# Designing a nanobody against a DUF6881 domain

A tryptophan on a β-strand distinguishes this patch of a bacterial DUF6881 domain-containing protein. Around it lie a phenylalanine, several aliphatic side chains and loops bearing serines and acidic residues. The binder is a 124-residue nanobody, numbered sequentially along its chain rather than by an antibody scheme.

Target: MMYIQVKWIHSLSSEPVVMYSEIDQSGWEIRKVEVYADGRMGFASSSESKGGSGLSREPLPSIAEIAADPQFEPAEINQIDFERVWSKAHG

Starting nanobody: QVQLQQSGGGLVQAGGSLRLSCAASGRTLSKYDTGWFRQAPGKEREFVGGINKLFGRPTYADSVRGRFTISRDDAKATVYLQMNSLKPEDTAVYYCATSSESSSIDDEDTWDIWGQGTQVTVSS

Predicted complex (target, then binder):
Amino acid sequence: MMYIQVKWIHSLSSEPVVMYSEIDQSGWEIRKVEVYADGRMGFASSSESKGGSGLSREPLPSIAEIAADPQFEPAEINQIDFERVWSKAHG
Amino acid sequence: QVQLQQSGGGLVQAGGSLRLSCAASGRTLSKYDTGWFRQAPGKEREFVGGINKLFGRPTYADSVRGRFTISRDDAKATVYLQMNSLKPEDTAVYYCATSSESSSIDDEDTWDIWGQGTQVTVSS
């Protein structure tokens, strides 16, 4: 499992500003948390979703591919950081 | 040499619908960021919506979300903007744009190829 955080630089209120993903060895997103500028959170997995969030229908790009686009700031994170955000999104 | 040819637009009553088209020549649209912008008289050009090549998901400005839909037909090299529930404040010249490199919603200078513009006028 690989865990990433992607900050998304934009001024839209209806799109997330930070996205967290749990990614399997084949590059598929299996859990996601989306954080909005006002602090609202959405989440998704194979069994549940909330806040309009949904899992990617394609393998995610690599961190290098994401980083090549200056509107995104990706970083690898560890499982503990992801689980903290996942718990926070569930309230 | 890449060109974007726009069509559609016109005059419509409030509450009506229009579909704008943007046909690309010499470019595979799935390899580029694509977007729609608009400029009302006396105002700065603003982002309407777009599709980022990396994630492929449509994004929309808050003012149009739920009313406008972007779609892409790669076989025809065409991007569409379906505009529903139109309001007088949607009156503007609409531009499609692409970027061969990374684009930014907040910086129109990051978009390198622009269509010629299509007037949309919504009467009350």
């Amino acid at each position: 499992m690989m865990y990433i955080q992607v900050k998304w630089i934009h001024s839209l209120s209806s799109e997330p500003v930070v996205m967290y993903s749990e990614i399997d060895q084949s590059g598929w997103e299996i859990r996601k948390v989306e954080v909005y500028a006002d602090g609202r959170m959405g989440f998704a997995s194979s069994s549940e979703s909330k806040g309009g969030s949904g899992l990617s229908r394609e393998p995610l790009p690599s961190i290098a591919e994401i980083a090549a686009d200056p509107q995104f700031e990706p970083a690898e994170i560890n499982q503990i950081d992801f689980e903290r955000v996942w718990s926070k999104a569930h309230g | 040499q890449v060109q974007l040819q726009q069509s559609g637009g016109g005059l419509v009553q409030a509450g009506g619908s229009l579909r704008l088209s943007c046909a690309a020549s010499g470019r595979t649209l799935s390899k580029y960021d694509t977007g729609w912008f608009r400029q009302a008289p006396g105002k700065e050009r603003e982002f309407v919506g777009g599709i980022n090549k990396l994630f492929g998901r449509p994004t929309y400005a808050d003012s149009v979300r739920g009313r406008f839909t972007i779609s892409r037909d790669d076989a025809k090299a065409t991007v569409y903007l379906q505009m529903n529930s139109l309001k007088p404040e949607d009156t503007a010249v609409y531009y499609c744009a692409t970027s061969s490199e990374s684009s930014s919603i907040d910086d129109e200078d990051t978009w390198d190829i622009w269509g010629q513009g299509t007037q949309v006028t919504v009467s009350s």

Every structure and outcome here is a computed prediction, with no affinity measurement behind it. Each candidate is made from, and compared with, the baseline, meaning the best design so far. Changes are always to the nanobody, whose starting version has no reliably predicted position on the target.

## The CDR loops

What happens when Ser103 goes to Thr and Trp111 to Tyr, both in CDR3?

Prediction: The candidate finishes level with the baseline. These conservative changes leave its placement uncertain, and neither is kept.

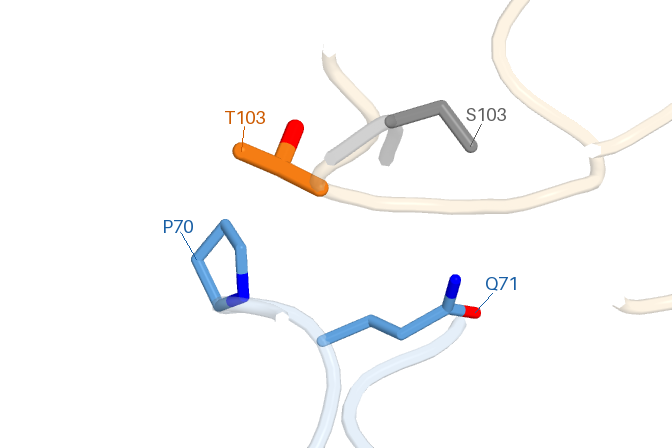
Ser103 to Thr, with the old side chain gray, the new one orange and the target's Pro70 and Gln71 blue. Each close-up shows one of several predicted models, with close polar atoms joined by dashes; a bond that most other predictions lack is treated as absent in the text.

What about Arg57 to Pro in CDR2, with Ser103 to Gly and Ile105 to Pro in CDR3?

Prediction: This one comes out behind. Proline restricts a backbone and glycine loosens it, but without a dependable pose the cause is unclear.

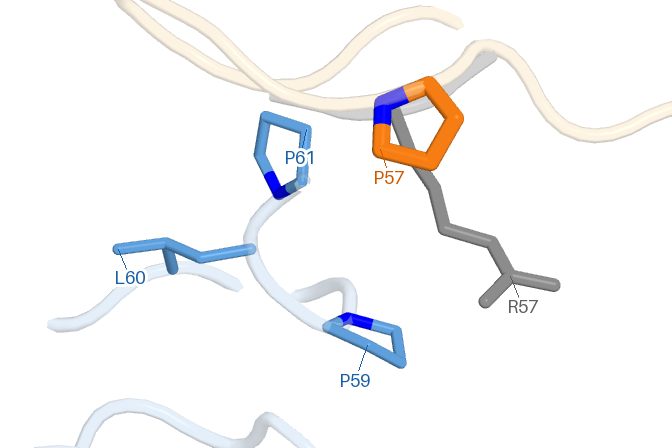
Arg57 to Pro with target Pro59, Leu60 and Pro61, the old binder overlaid on the new pose.

How does Arg57 to Ser fare alone?

Prediction: It makes no real difference and is dropped. The short serine, lacking arginine's reach and charge, finds no lasting contact with the target.

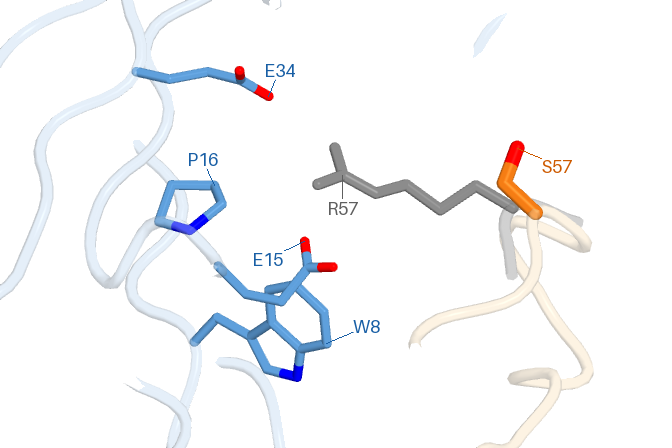
Arg57 to Ser with target Trp8, Glu15, Pro16 and Glu34.

What does Asp106 to Gln do in CDR3?

Prediction: The candidate falls behind. A negative charge is removed, but neither version settles on the target, so contacts offer no explanation.

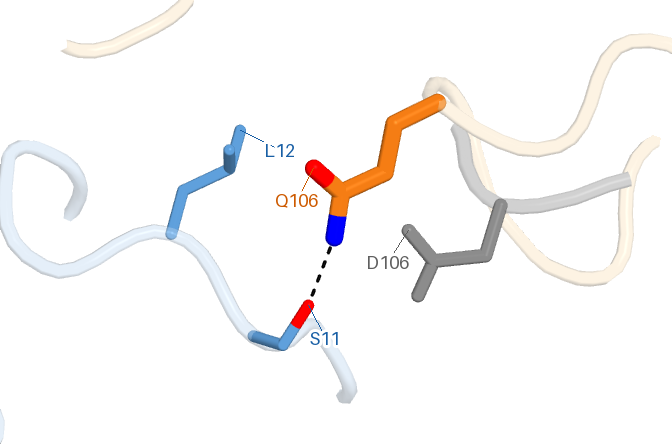
Asp106 to Gln with target Ser11 and Leu12, the old binder overlaid on the new pose.

And Leu54 to Met in CDR2, together with Ile105 to Leu and Asp106 to Leu?

Prediction: These come out behind the baseline. The more hydrophobic CDR3 brings no reliable pose.

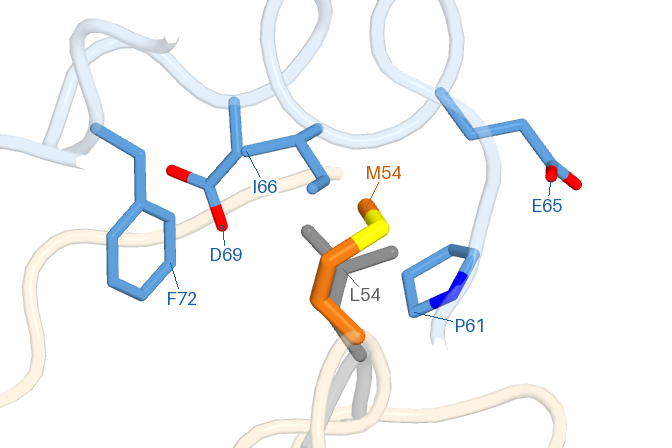
Leu54 to Met with target Pro61, Glu65, Ile66, Asp69 and Phe72.

What follows from Asp33 to Gly in CDR1, plus Pro58 to Ala and Thr59 to Ile in CDR2?

Prediction: The combination trails. Its placement remains uncertain, and no single change can be blamed.

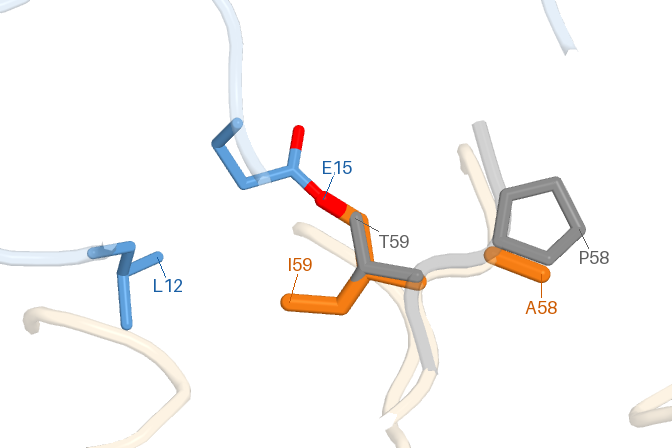
Thr59 to Ile and Pro58 to Ala with target Leu12 and Glu15, the old binder overlaid on the new pose.

What if Arg57 to Ser is joined by Thr59 to Tyr and Ile105 to Ser?

Prediction: It ends up behind, again without a trustworthy pose. Ser57 alone is neutral, which casts suspicion on the other changes or the combination.

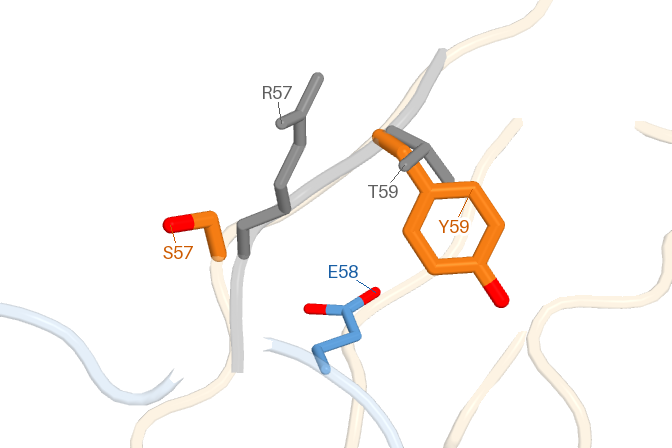
Arg57 to Ser and Thr59 to Tyr with target Glu58, the old binder overlaid on the new pose.

How do Pro58 to Asp and Thr59 to Ala fare together?

Prediction: They come out far ahead and become the baseline. A defined pose emerges, with Ala59 resting against the target's Trp8 and Glu15, while Asp58 only grazes Glu15. A small side chain may let CDR2 approach the tryptophan, and replacing proline may free the backbone, but the credit belongs to the pair.

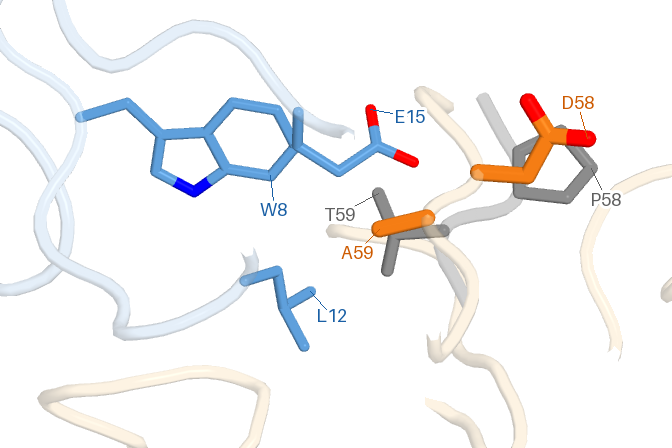
Thr59 to Ala and Pro58 to Asp with target Trp8, Leu12 and Glu15.

## CDR3 and CDR1 at the target's loops

What does Ser104 to Arg do in CDR3?

Prediction: It moves ahead and is kept. The serine only brushes the target's Ile9, His10 and Gln71, whereas arginine lies against His10 and hydrogen-bonds to Ser11. Its length and hydrogen-bond donors probably suit this polar loop, although the binder's Asp106 loses its packing on Ser11.

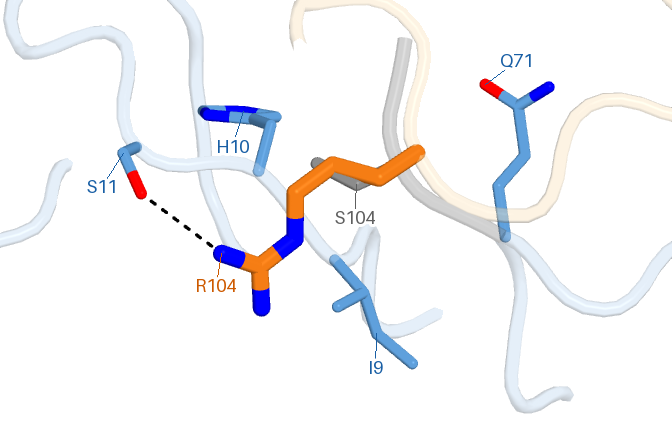
Ser104 to Arg with target Ile9, His10, Ser11 and Gln71.

What about Ser102 to Phe, nearby in CDR3?

Prediction: The candidate comes out behind. Position 102 trades a backbone hydrogen bond to target Gln71 for packing on Ala68 and Pro70. New backbone bonds form elsewhere, but the binder's Asn52, Phe55 and Ala59 lose contacts with target Asp69, Leu60 and Trp8, respectively. The bulky ring may shift CDR2 out of place.

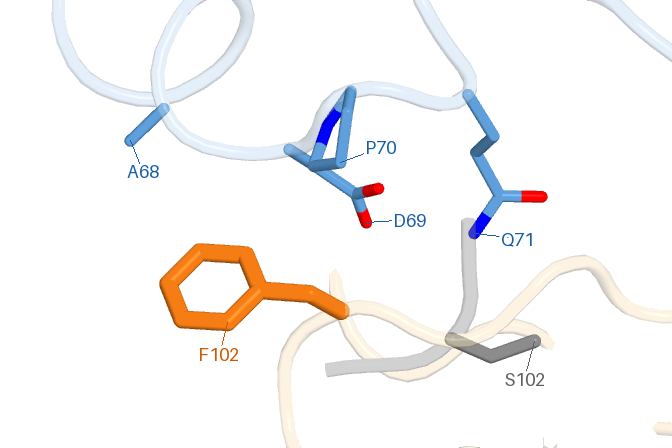
Ser102 to Phe with target Ala68, Asp69, Pro70 and Gln71.

How does Asp33 to Lys play out in CDR1?

Prediction: It lands behind the baseline. Asp33 sits near the target's like-charged Asp69, yet hydrogen-bonds to Gln71, and lysine holds on to neither. Despite some new contacts, Asp69 also loses its hydrogen bond with the binder's Asn52 and its salt bridge with Lys53. The aspartate's place in this polar network seems to outweigh any repulsion.

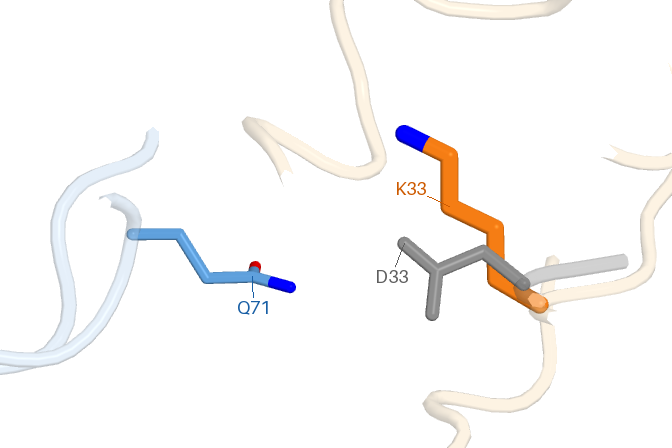
Asp33 to Lys with target Gln71.

## CDR2 and CDR3 around the aromatic patch

What comes of Asn52 to Thr in CDR2?

Prediction: Threonine comes out ahead and joins the baseline. Asparagine hydrogen-bonds to target Asp69 and touches Phe72; threonine gives up that bond and packs against both Trp8 and Phe72. Its branched side chain plausibly fits these rings well enough to offset other losses, including the salt bridge from the binder's Lys53 to Asp69.

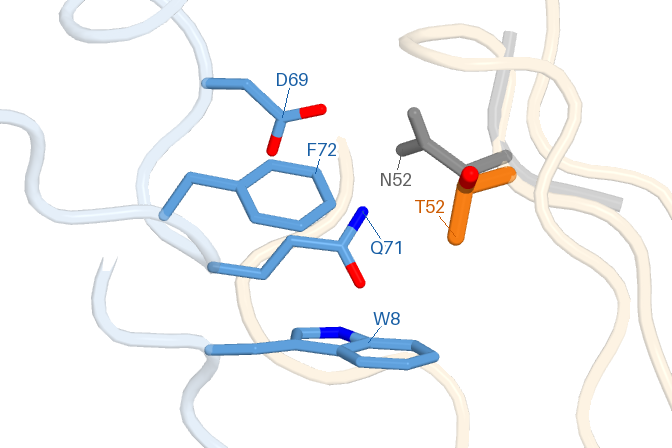
Asn52 to Thr with target Trp8, Asp69, Gln71 and Phe72.

What happens with Ser103 to Gly alone?

Prediction: The two designs are about even, so serine stays. Packing on target Pro70 fades to a light touch, and the binder's Arg104 comes off His10. Neither contact appears decisive.

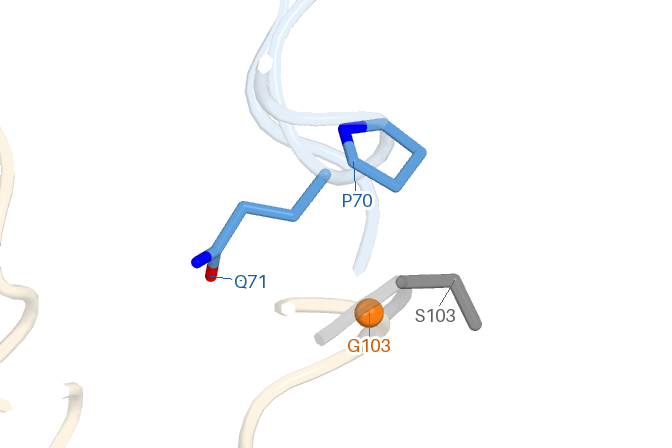
Ser103 to Gly with target Pro70 and Gln71.

How about Leu54 to Thr in CDR2, with Glu101 to Lys and Asp106 to Glu in CDR3?

Prediction: The trio pulls ahead and is carried forward. Thr54 loses leucine's contact with target Pro61, but keeps Ile66, Asp69 and Phe72 and adds a hydrogen bond to Asp69. The longer Glu106 retains aspartate's contacts along His10 to Leu12 and adds packing and another hydrogen bond at Ser11. Lys101 has no steady partner, where glutamate skimmed Pro70. Elsewhere, the binder's Phe55 reaches target Val6, while Arg104 leaves His10. The added hydrogen bonds may help, but no change is tested alone.

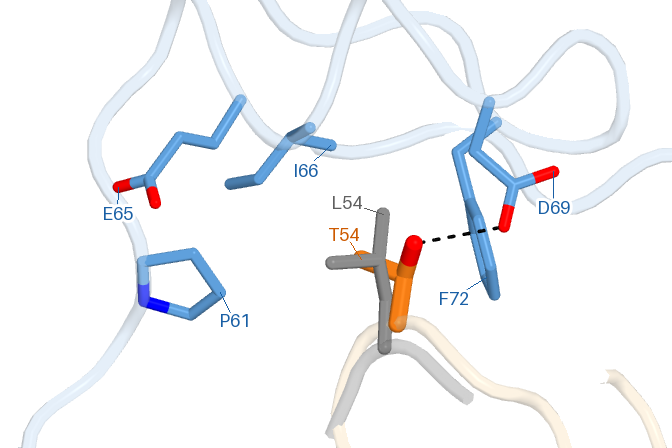
Leu54 to Thr with target Pro61, Glu65, Ile66, Asp69 and Phe72.

What results from Phe55 to Leu, Ser102 to Tyr and Glu106 to His?

Prediction: This candidate slips behind. Leu55 still meets target Pro61, Ile66 and Phe72, but no longer reaches Val6 or Leu60. Tyr102 leans on Pro70, which serine only grazed. His106 lacks glutamate's hydrogen bonds to Ser11, and the binder's Arg104 loses its bond there too. Any of these changes could contribute.

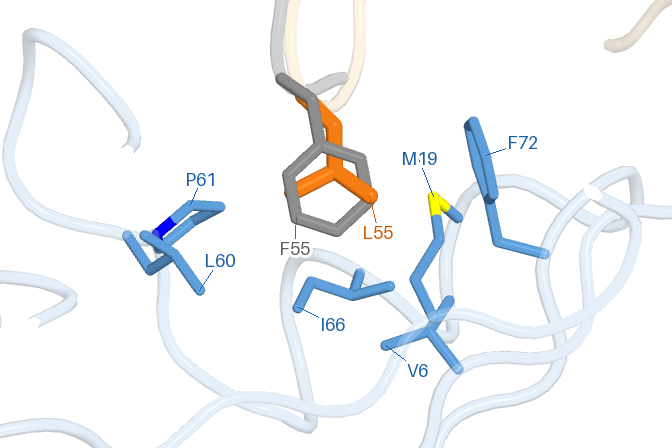
Phe55 to Leu with target Val6, Met19, Leu60, Pro61, Ile66 and Phe72.

What if Phe55 to Leu comes with Thr52 to Asn and Asp58 to Pro?

Prediction: The result is roughly a tie, and the baseline stands. Leu55 again misses target Val6 and Leu60. Asn52 leaves Trp8 but hydrogen-bonds to Asp69 and Gln71, and the binder's Lys53 regains its salt bridge, so polar contacts may compensate for lost packing. Pro58 is as peripheral as aspartate, suggesting that Asp58 is not essential here.

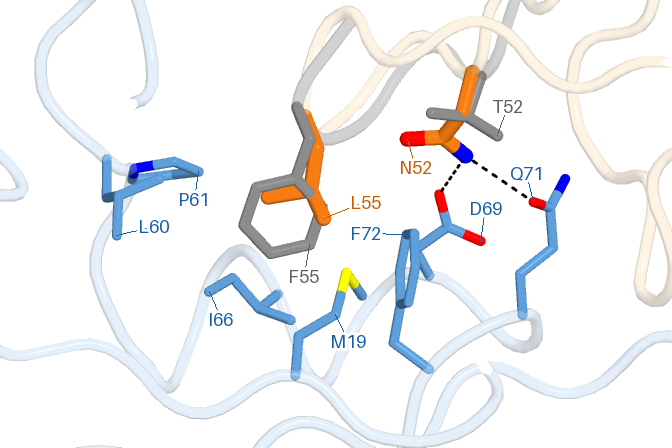
Phe55 to Leu and Thr52 to Asn with target Met19, Leu60, Pro61, Ile66, Asp69, Gln71 and Phe72.

What does Thr52 to Ala do?

Prediction: Alanine comes out behind. It keeps target Phe72 but loses Trp8 and Gln71. It seems too small to match threonine's packing and cannot offer asparagine's hydrogen bonds instead.

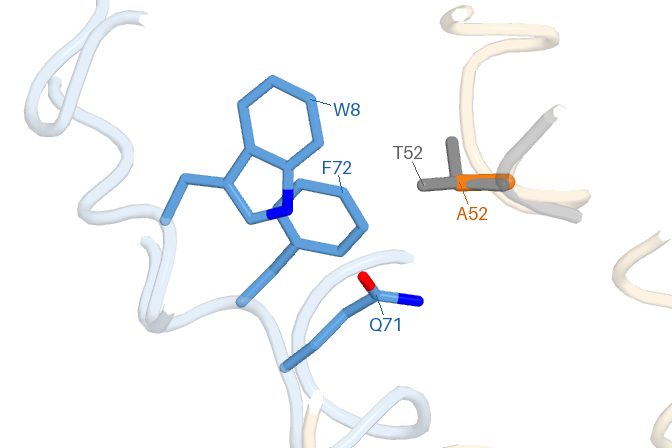
Thr52 to Ala with target Trp8, Gln71 and Phe72.

And Phe55 to Leu paired with Ala59 to Thr?

Prediction: The pair falls behind. Thr59 keeps alanine's contacts with target Trp8 and Glu15, even adding a hydrogen bond to Glu15. Leu55 loses Val6 and Leu60, and the binder's Arg57 shifts from target Pro16 to Met19. Either thinner packing at 55 or extra bulk at 59 could be responsible.

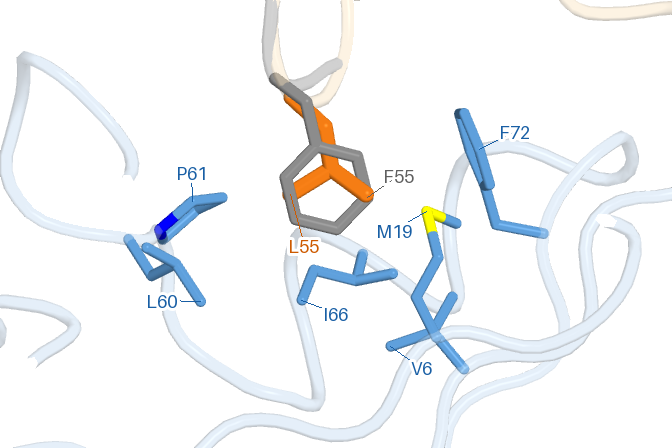
Phe55 to Leu with target Val6, Met19, Leu60, Pro61, Ile66 and Phe72.

How does Ser103 to Tyr fare?

Prediction: It draws level and is not adopted. The ring rests on target Pro70, where serine only skims Ile9, Pro70 and Gln71. As glycine is also neutral, size seems to matter little here.

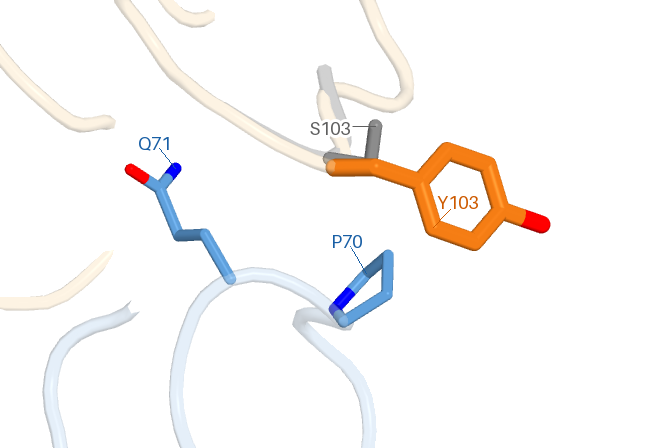
Ser103 to Tyr with target Pro70 and Gln71.

## The whole interface

The best design comes out far ahead of the start, with a confidently predicted interface. It carries Asn52 to Thr, Leu54 to Thr, Pro58 to Asp, Thr59 to Ala, Glu101 to Lys, Ser104 to Arg and Asp106 to Glu.

Final nanobody: QVQLQQSGGGLVQAGGSLRLSCAASGRTLSKYDTGWFRQAPGKEREFVGGITKTFGRDAYADSVRGRFTISRDDAKATVYLQMNSLKPEDTAVYYCATSSKSSRIEDEDTWDIWGQGTQVTVSS

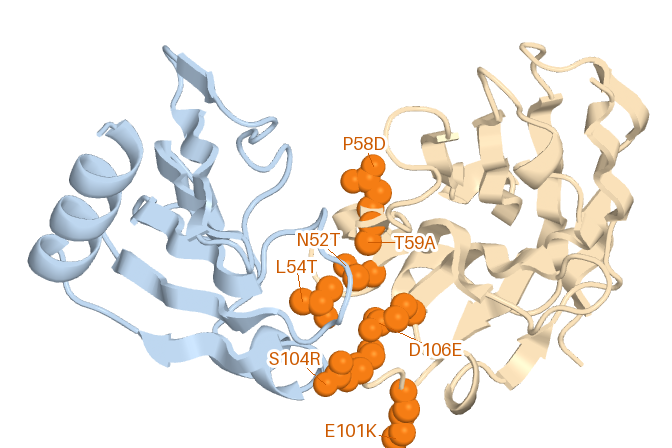
The final complex, with the target pale blue, the binder pale orange and side chains that differ from the start as orange spheres.

The predictions favor a CDR2 that fits closely around the target's Trp8 and Phe72. That means a compact, branched threonine at 52, threonine at 54 to pack and hydrogen-bond with Asp69, and probably a small residue at 59. Phe55 spans the hydrophobic surface of target Val6, Leu60, Pro61, Ile66 and Phe72. Leucine covers less, though it is never tested alone. The binder's Arg57 lies on Trp8 and Pro16 and forms salt bridges with Glu15 and Glu34, despite the target's nearby Lys32.

Along the target's Ile9 to Glu15 loop, the predictions favor long polar side chains, with Arg104 and Glu106 both hydrogen-bonding to Ser11. The nanobody's framework joins in: Phe47 packs on target Leu12, while Tyr60, Asp62 and Arg65 hydrogen-bond along Ser13 to Glu15. In CDR1, Asp33 bonds to target Gln71.

On these predictions, the changes to avoid are lysine at 33, alanine at 52 and a bulky aromatic at 102, while position 103 tolerates small and large side chains alike.